The target is a DRBM domain-containing protein from Eubacteriales, possibly a single domain of it, and the binder is a nanobody.

Target sequence: MEARKAACKLAYEYIEKNHLYLTISDEIEEPSKEMAINQLEMLARRGYFAIPEYKYLKRHNENGNPVWEVHCYINEAPCSFYKIASSKKEAKKAVAYKMLQYVLENWN

Starting nanobody: QVQLVESGGGLVQVGGSLRLSCVVSGSVPIILLMGWYRQAPGKRREMVADIGGDGTKDYAGSVKGRFTISRDNAKKTSYLQMNNVKPEDTGVYYCRLVSKEDYWGQGTQVTVSS

Folding the sequences together gives this model.
């Protein structure tokens, strides 16, 4: 027990000291709504999950005005998200940011 | 091949309760959202409630506090519990499923009478 604990601790300290760890949270310095689409794609290309998929649907809000409903899902994720905004791009950024927050908190 | 089957509609007294069910038959690769819409004669189809892939629920302002949406993933079923119904709740209620495709049920009539 003591020898195994000591060996594990030394390996962990070596990994941290030499920046040899690769966790999903280490890949993103500053998560942001503006960059979330690109940040999710980068994480996927580095092998954490498949390329995120988006589904775009037109809706109308309570006032009858057109809005965009955009879903984001990742094959390996147990849940998906959607957001609504007046433009497709803003809805996509919002839902990508929601997914990014989810994967950074839960993917480890 | 994918079908949405609504049930539970009918006649209900003002202030009463009704529970709608929607069962997804067939295979879908993913369920992104299940929801309920309604349409009264001469009006647009409007969102009533939905539940997203993360379990987040959303309601139209006119039904908030009176209606509750829920989902049973094992049965691939959504439920709309309608409490304290009002005459303006009368209409055809449609189940919605968002997957790779966007699916709608045939609709079930709800009639609120005095």
């Amino acid at each position: 027990m003591e020898a195994r604990k000591a060996a594990c601790k030394l390996a962990y300290e070596y990994i941290e000291k030499n920046h040899l760890y690769l966790t999903i949270s280490d890949e993103i310095e500053e998560p942001s709504k503006e960059m979330a689409i690109n940040q999710l794609e980068m994480l996927a290309r580095r092998g954490y999950f498949a390329i995120p998929e988006y589904k775009y649907l037109k809706r109308h809000n309570e006032n009858g005005n057109p809005v965009w409903e955009v879903h984001c899902y990742i094959n390996e994720a147990p849940c998906s998200f959607y957001k609504i905004a007046s433009s497709k791009k803003e809805a996509k950024k919002a839902v990508a940011y929601k997914m990014l927050q989810y994967v950074l908190e839960n993917w480890n | 091949q994918v079908q949405l089957v609504e049930s539970g509609g009918g006649l209900v007294q003002v202030g009463g309760s009704l529970r709608l069910s929607c069962v997804v038959s067939g295979s879908v690769p993913i369920i992104l959202l299940m929801g309920w819409y309604r349409q009264a004669p001469g009006k647009r189809r409007e969102m009533v409630a939905d539940i997203g892939g993360d379990g987040t629920k959303d309601y139209a302002g006119s039904v908030k506090g009176r209606f509750t949406i829920s989902r049973d993933n094992a049965k691939k079923t959504s439920y709309l519990q309608m409490n304290n119904v009002k005459p303006e709740d009368t209409g055809v209620y449609y189940c919605r499923l968002v997957s790779k495709e966007d699916y709608w049920g045939q609709g079930t009539q709800v009639t609120v009478s005095s």

The site is a face of strands bearing the target's K55, L57, R59, E69, H71, Y73 and Y82, bordered by loops that include I74, N75, A77 and S80. Numbering runs sequentially along each chain, without an antibody scheme. All structures and binding outcomes here come from computational prediction, and none is measured. Each variant is compared with the parent sequence, meaning the best design so far.

What does S99Q, in the binder's CDR3, do to binding?

Prediction: It greatly impairs binding. Serine only grazes the target's K55, yet with glutamine no reliable pose emerges. So slight a contact does not explain the loss; the longer side chain may disturb the loop.

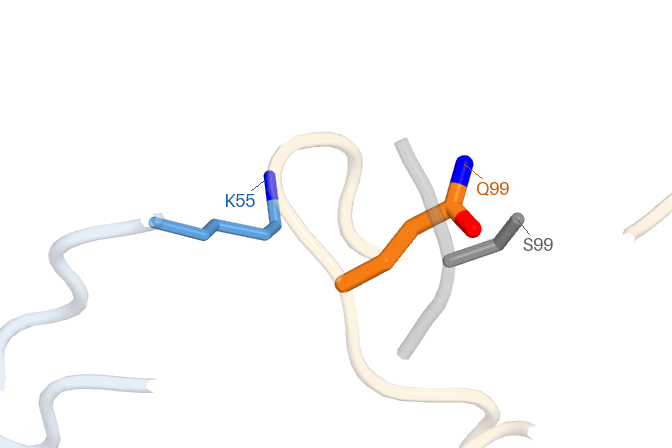
S99Q laid onto the parent's pose near target K55, with the old side chain gray, the new one orange and target residues blue. Throughout, dashed lines are the polar contacts of just the one model drawn; the text counts only contacts that most of the models share.

Would one anticipate the CDR1 variant L32I to bind less well than the parent sequence?

Prediction: Yes, much weaker binding is anticipated. Leucine rests against the target's K55, H71 and Y73, while the isoleucine variant cannot be placed with confidence. Both are equally large, so branching nearer the backbone presumably spoils the fit.

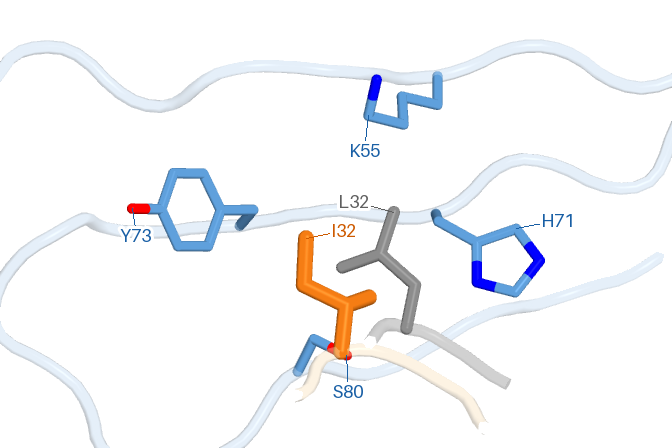
L32I beside target K55, H71, Y73 and S80.

Would I30R, in CDR1, make the binder better?

Prediction: Probably, yes. Arginine keeps isoleucine's contact with the target's Y73 and adds hydrogen bonds to the backbone of I74 and A77. A long side chain with a hydrogen-donating tip seems suited to this loop, even though the binder's D50 and K100 lose salt bridges elsewhere. I30R enters the parent sequence.

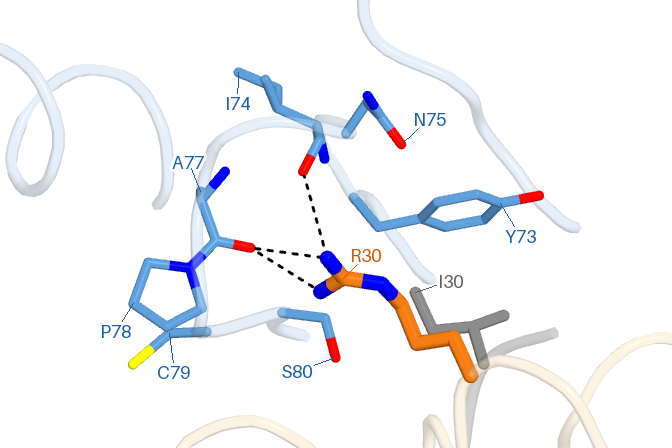
I30R with target Y73, I74, N75 and A77.

Does K100R, in CDR3, give tighter, looser or the same binding?

Prediction: About the same. Either residue forms a backbone hydrogen bond with the target's K55, which plausibly makes the choice of basic side chain unimportant. Lysine stays.

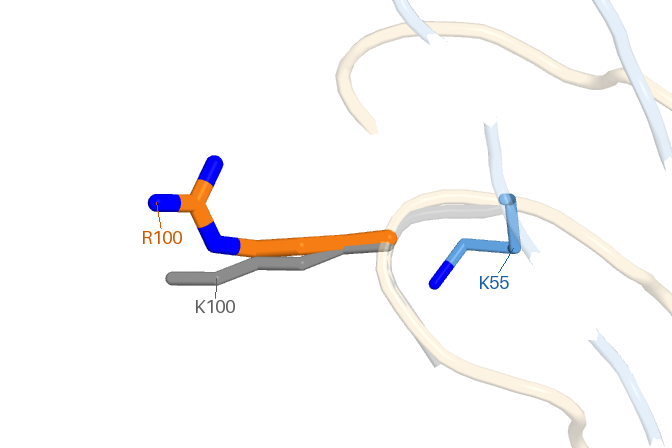
K100R beside target K55.

In brief, what is the expected effect of D102E, in CDR3?

Prediction: It is expected to enhance binding. Aspartate touches the target's L57 and forms a salt bridge with R59; glutamate keeps only the L57 contact. Elsewhere, the binder's R30 and R44 gain hydrogen bonds to the backbone of target N75 and E62, respectively, and its M47 meets R59, while its D50 loses a hydrogen bond to Y82. The benefit may lie in these adjustments, since the local contacts do not explain it. D102E is carried forward.

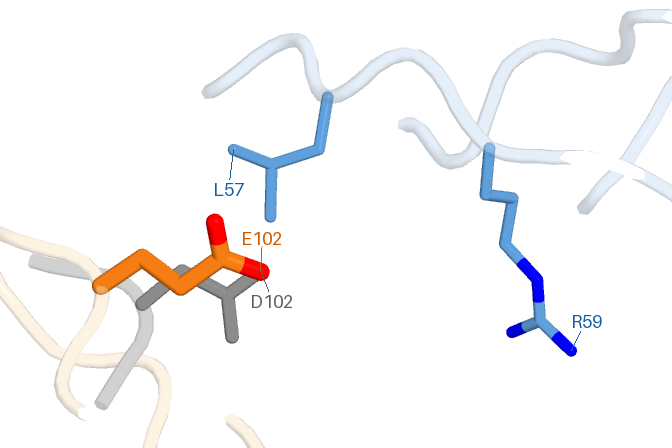
D102E with target L57 and R59.

What does K100R do to binding now that E102 is present?

Prediction: It leaves binding essentially unchanged. The backbone bond to the target's K55 persists. The binder's R44 and M47 lose their new contacts at little apparent cost, which cautions against crediting those for the previous gain. The parent sequence stands.

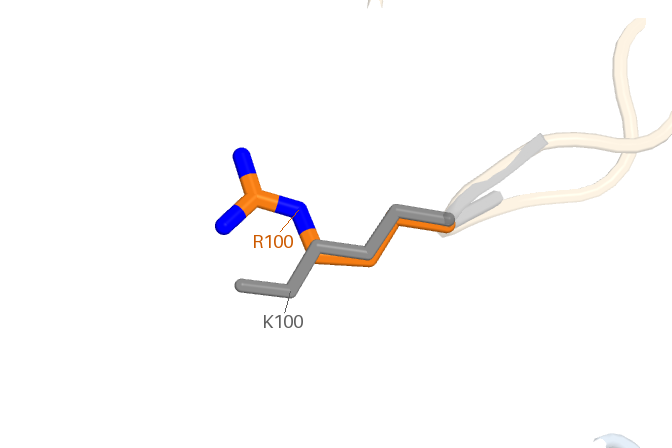
K100R, with no target residue close enough to draw.

Would one anticipate S99G to bind less well than the parent sequence?

Prediction: Yes, weaker binding is anticipated. Glycine, like serine, only brushes the target's K55, so contacts offer no explanation. Taken with S99Q, this suggests that CDR3 prefers a small side chain here, without glycine's added flexibility.

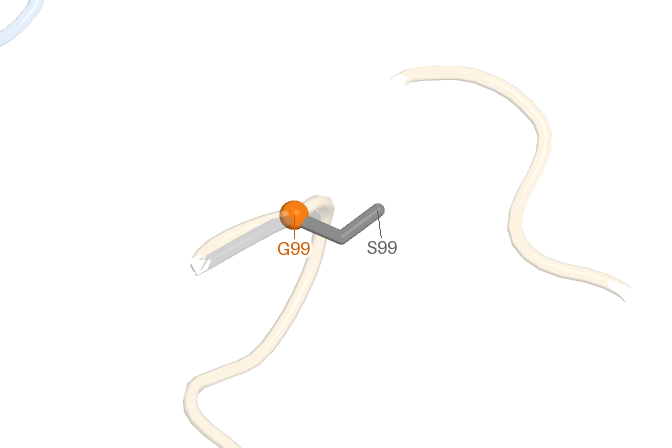
S99G, with no target residue close enough to draw.

Would L32F make the binder better?

Prediction: Probably not; it looks far worse. Phenylalanine keeps the target's Y73 and reaches S80, but gives up leucine's contacts with K55 and H71. The binder's R30 also leaves Y73, and its D54 loses a backbone hydrogen bond with S80. The flat ring seems to unsettle neighboring contacts.

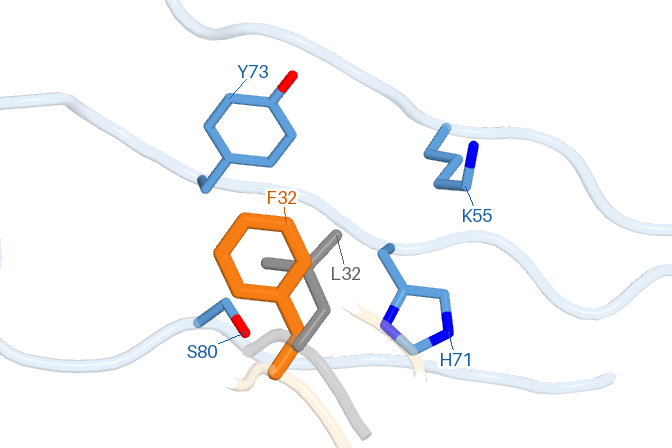
L32F among target K55, H71, Y73 and S80.

What is the verdict on G52F, in CDR2: tighter, looser or the same?

Prediction: Much looser. Glycine lies just within reach of the target's Y82, and phenylalanine yields no dependable pose. There is probably no room for a ring here.

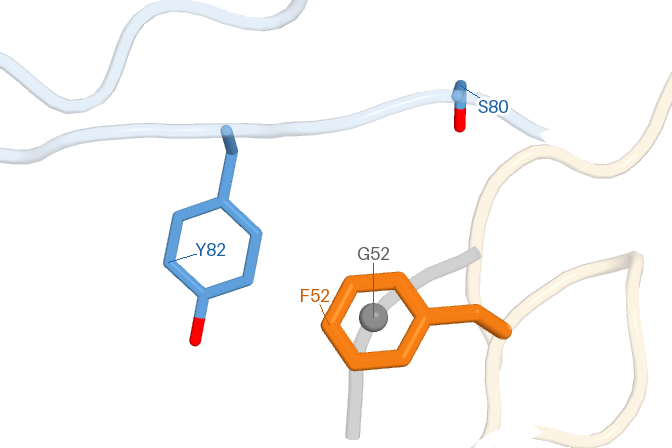
G52F near target S80 and Y82.

What effect is V98D, in CDR3, expected to have?

Prediction: It is expected to diminish binding greatly. Valine nestles against the target's K55, L57 and H71. With aspartate the pose shifts: the new residue hydrogen-bonds to H71, Y73 and S80, while the binder's L32 slides from K55 and H71 toward C79 and S80. The polar bonds apparently cannot replace the original nonpolar packing.

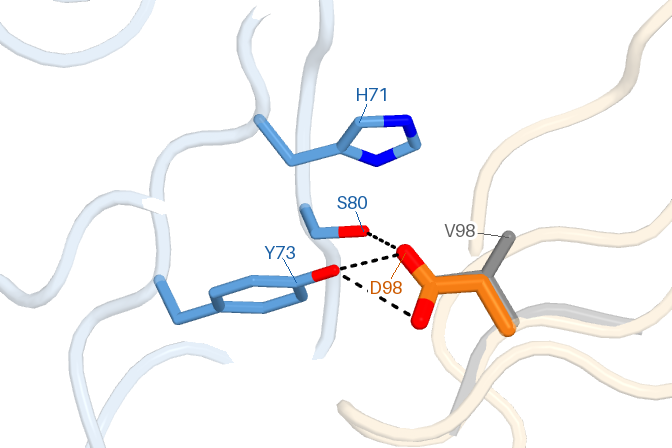
V98D with target H71, Y73 and S80, the old binder laid onto the new pose.

How does R96Q, in CDR3, affect binding?

Prediction: It severely impairs binding. Arginine forms a salt bridge with the target's E69, although it sits near the like-charged R59. Glutamine loses that bridge and hardly reaches R59. The binder's E102 gains a salt bridge to R59 as its D50 loses one. Pairing with E69 seems to outweigh any repulsion.

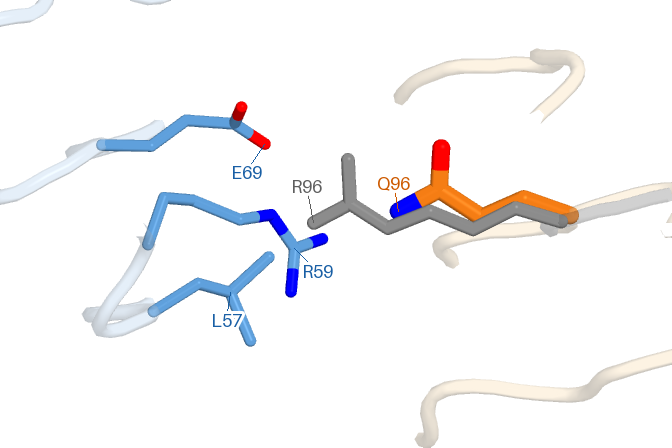
R96Q with target L57, R59 and E69.

Would one anticipate V98P to bind less well than the parent sequence?

Prediction: Yes, far weaker binding is anticipated. Valine's fit against the target's K55, L57 and H71 gives way to an uncertain pose. Proline is nonpolar too, but its ring constrains the backbone and may distort CDR3.

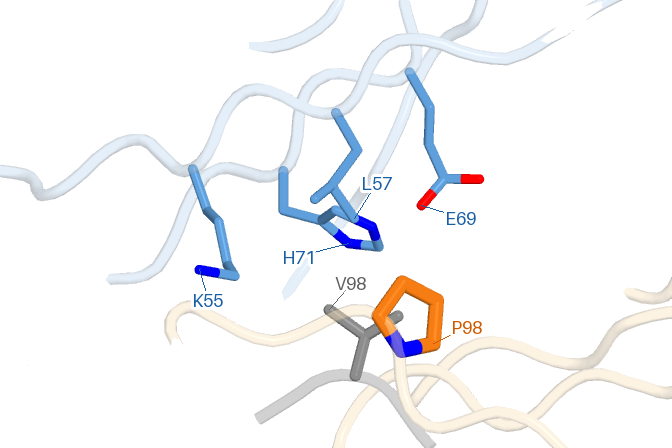
V98P laid onto the parent's pose, with target K55, L57, E69 and H71.

Would L33Y, in CDR1, make the binder better?

Prediction: Probably not; it looks much worse. Leucine lies against the target's H71 and Y82, whereas the tyrosine variant finds no convincing placement. A larger ring with a polar tip likely crowds these target rings.

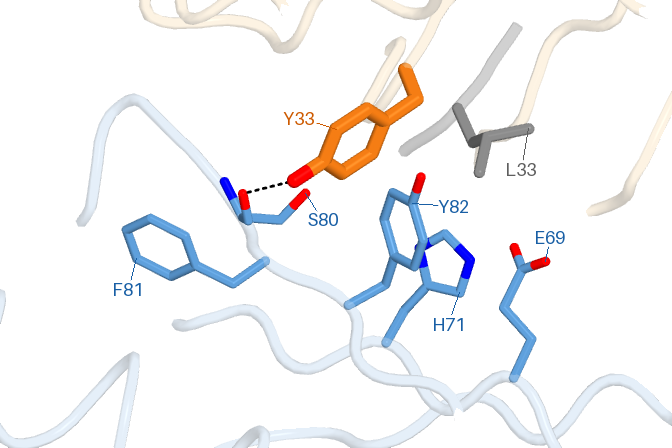
L33Y with target E69, H71, S80, F81 and Y82.

Is binding with L32H tighter, looser or the same?

Prediction: Far looser. Histidine touches the target's Y73 and hydrogen-bonds to S80, but abandons K55 and H71. As with phenylalanine, the binder's R30 comes off Y73 and its D54 loses the backbone bond to S80. All the substitutions tried here point to leucine's particular shape as what matters.

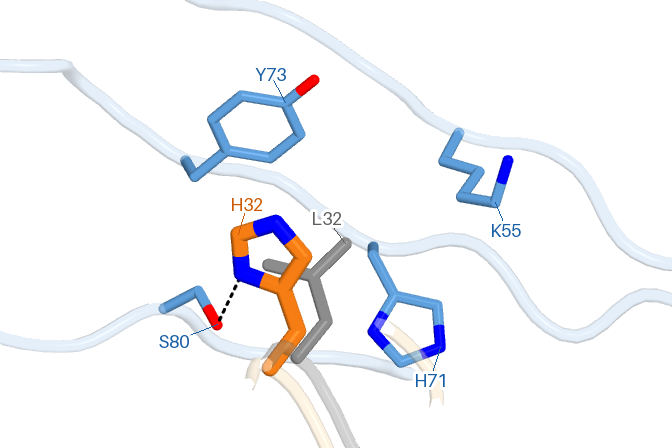
L32H among target K55, H71, Y73 and S80.

Briefly, what is the expected effect of D50E, in CDR2?

Prediction: It is expected to enhance binding. In this comparison both acids form a salt bridge with the target's R59 and lie near the like-charged E69. Glutamate also hydrogen-bonds to Y82, so its extra length plausibly lets it serve both partners. The binder's M47 loses contact with R59. D50E joins the parent sequence.

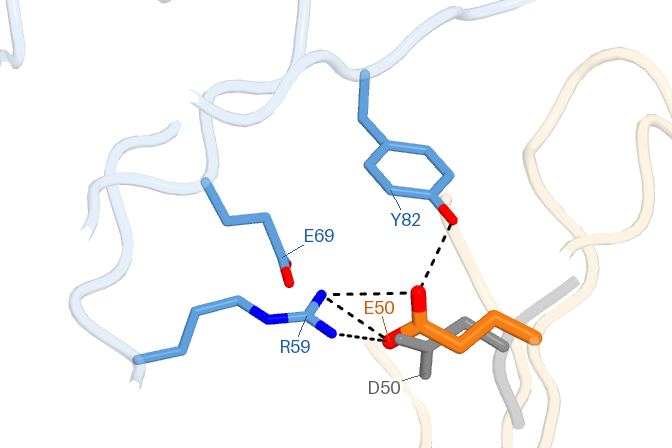
D50E with target R59, E69 and Y82.

What does V98I do to binding?

Prediction: It sharply impairs binding. Isoleucine adds just one carbon to the valine lodged against the target's K55, L57 and H71, yet no trustworthy pose results. With aspartate and proline also faring badly, this spot seems to demand valine's size and shape as well as its nonpolar character.

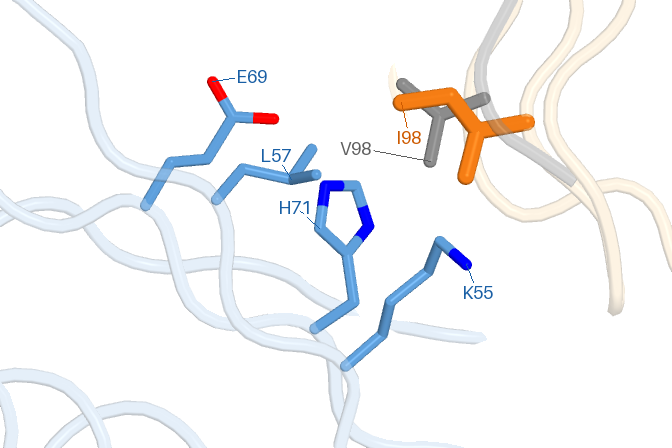
V98I with target K55, L57, E69 and H71.

With E50 present, would one anticipate K100R to bind less well than the parent sequence?

Prediction: No, comparable binding is anticipated. The hydrogen bond to the target's K55 again survives, as suits a contact made through the backbone. Lysine is retained.

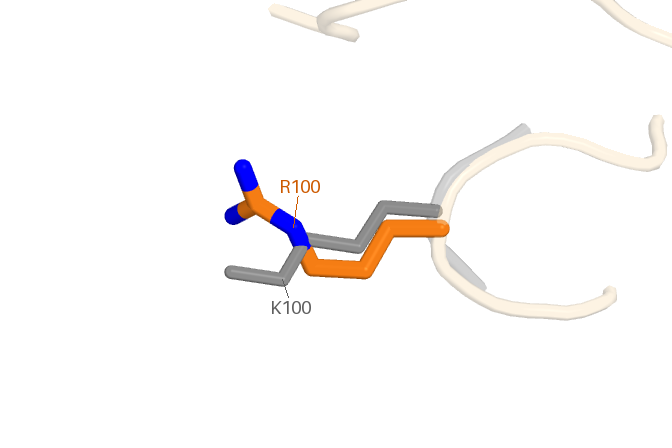
K100R in the E50 background, with no target residue close enough to draw.

The best design overall carries I30R/D50E/D102E. It has a confidently modelled interface and is predicted to bind far better than the starting nanobody.

Final sequence: QVQLVESGGGLVQVGGSLRLSCVVSGSVPRILLMGWYRQAPGKRREMVAEIGGDGTKDYAGSVKGRFTISRDNAKKTSYLQMNNVKPEDTGVYYCRLVSKEEYWGQGTQVTVSS

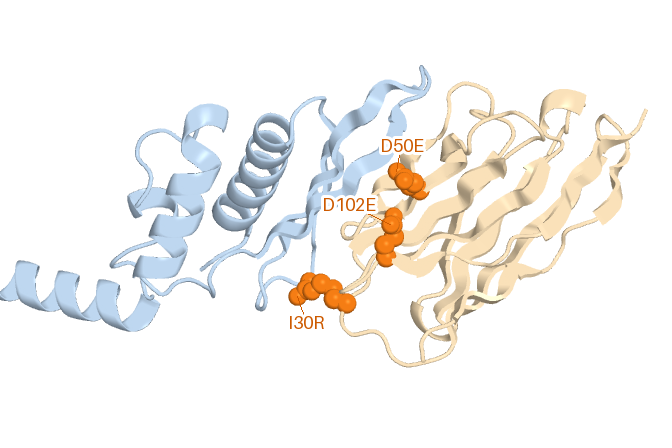
The final complex, with the target pale blue, the binder pale orange and the side chains that differ from the start as orange spheres.

The predictions favor a binder with closely fitting aliphatic side chains at the center: L32 against the target's K55, H71 and Y73, L33 against H71 and Y82, and V98 against K55, L57 and H71. Around these, they favor long charged residues on the binder: R96 pairing with E69, E50 reaching R59 and Y82, R30 lying on Y73 and bonding to the backbone of I74, N75 and A77, and E102 resting on L57. The binder's D54 and K100 add backbone hydrogen bonds with S80 and K55, and position 100 accepts lysine or arginine.

The predictions disfavor rings at binder positions 32, 33 and 52, loss of the positive charge at 96, acid or proline at 98, and glutamine or glycine in place of S99. At positions 32 and 98, even a seemingly conservative change to isoleucine is best avoided.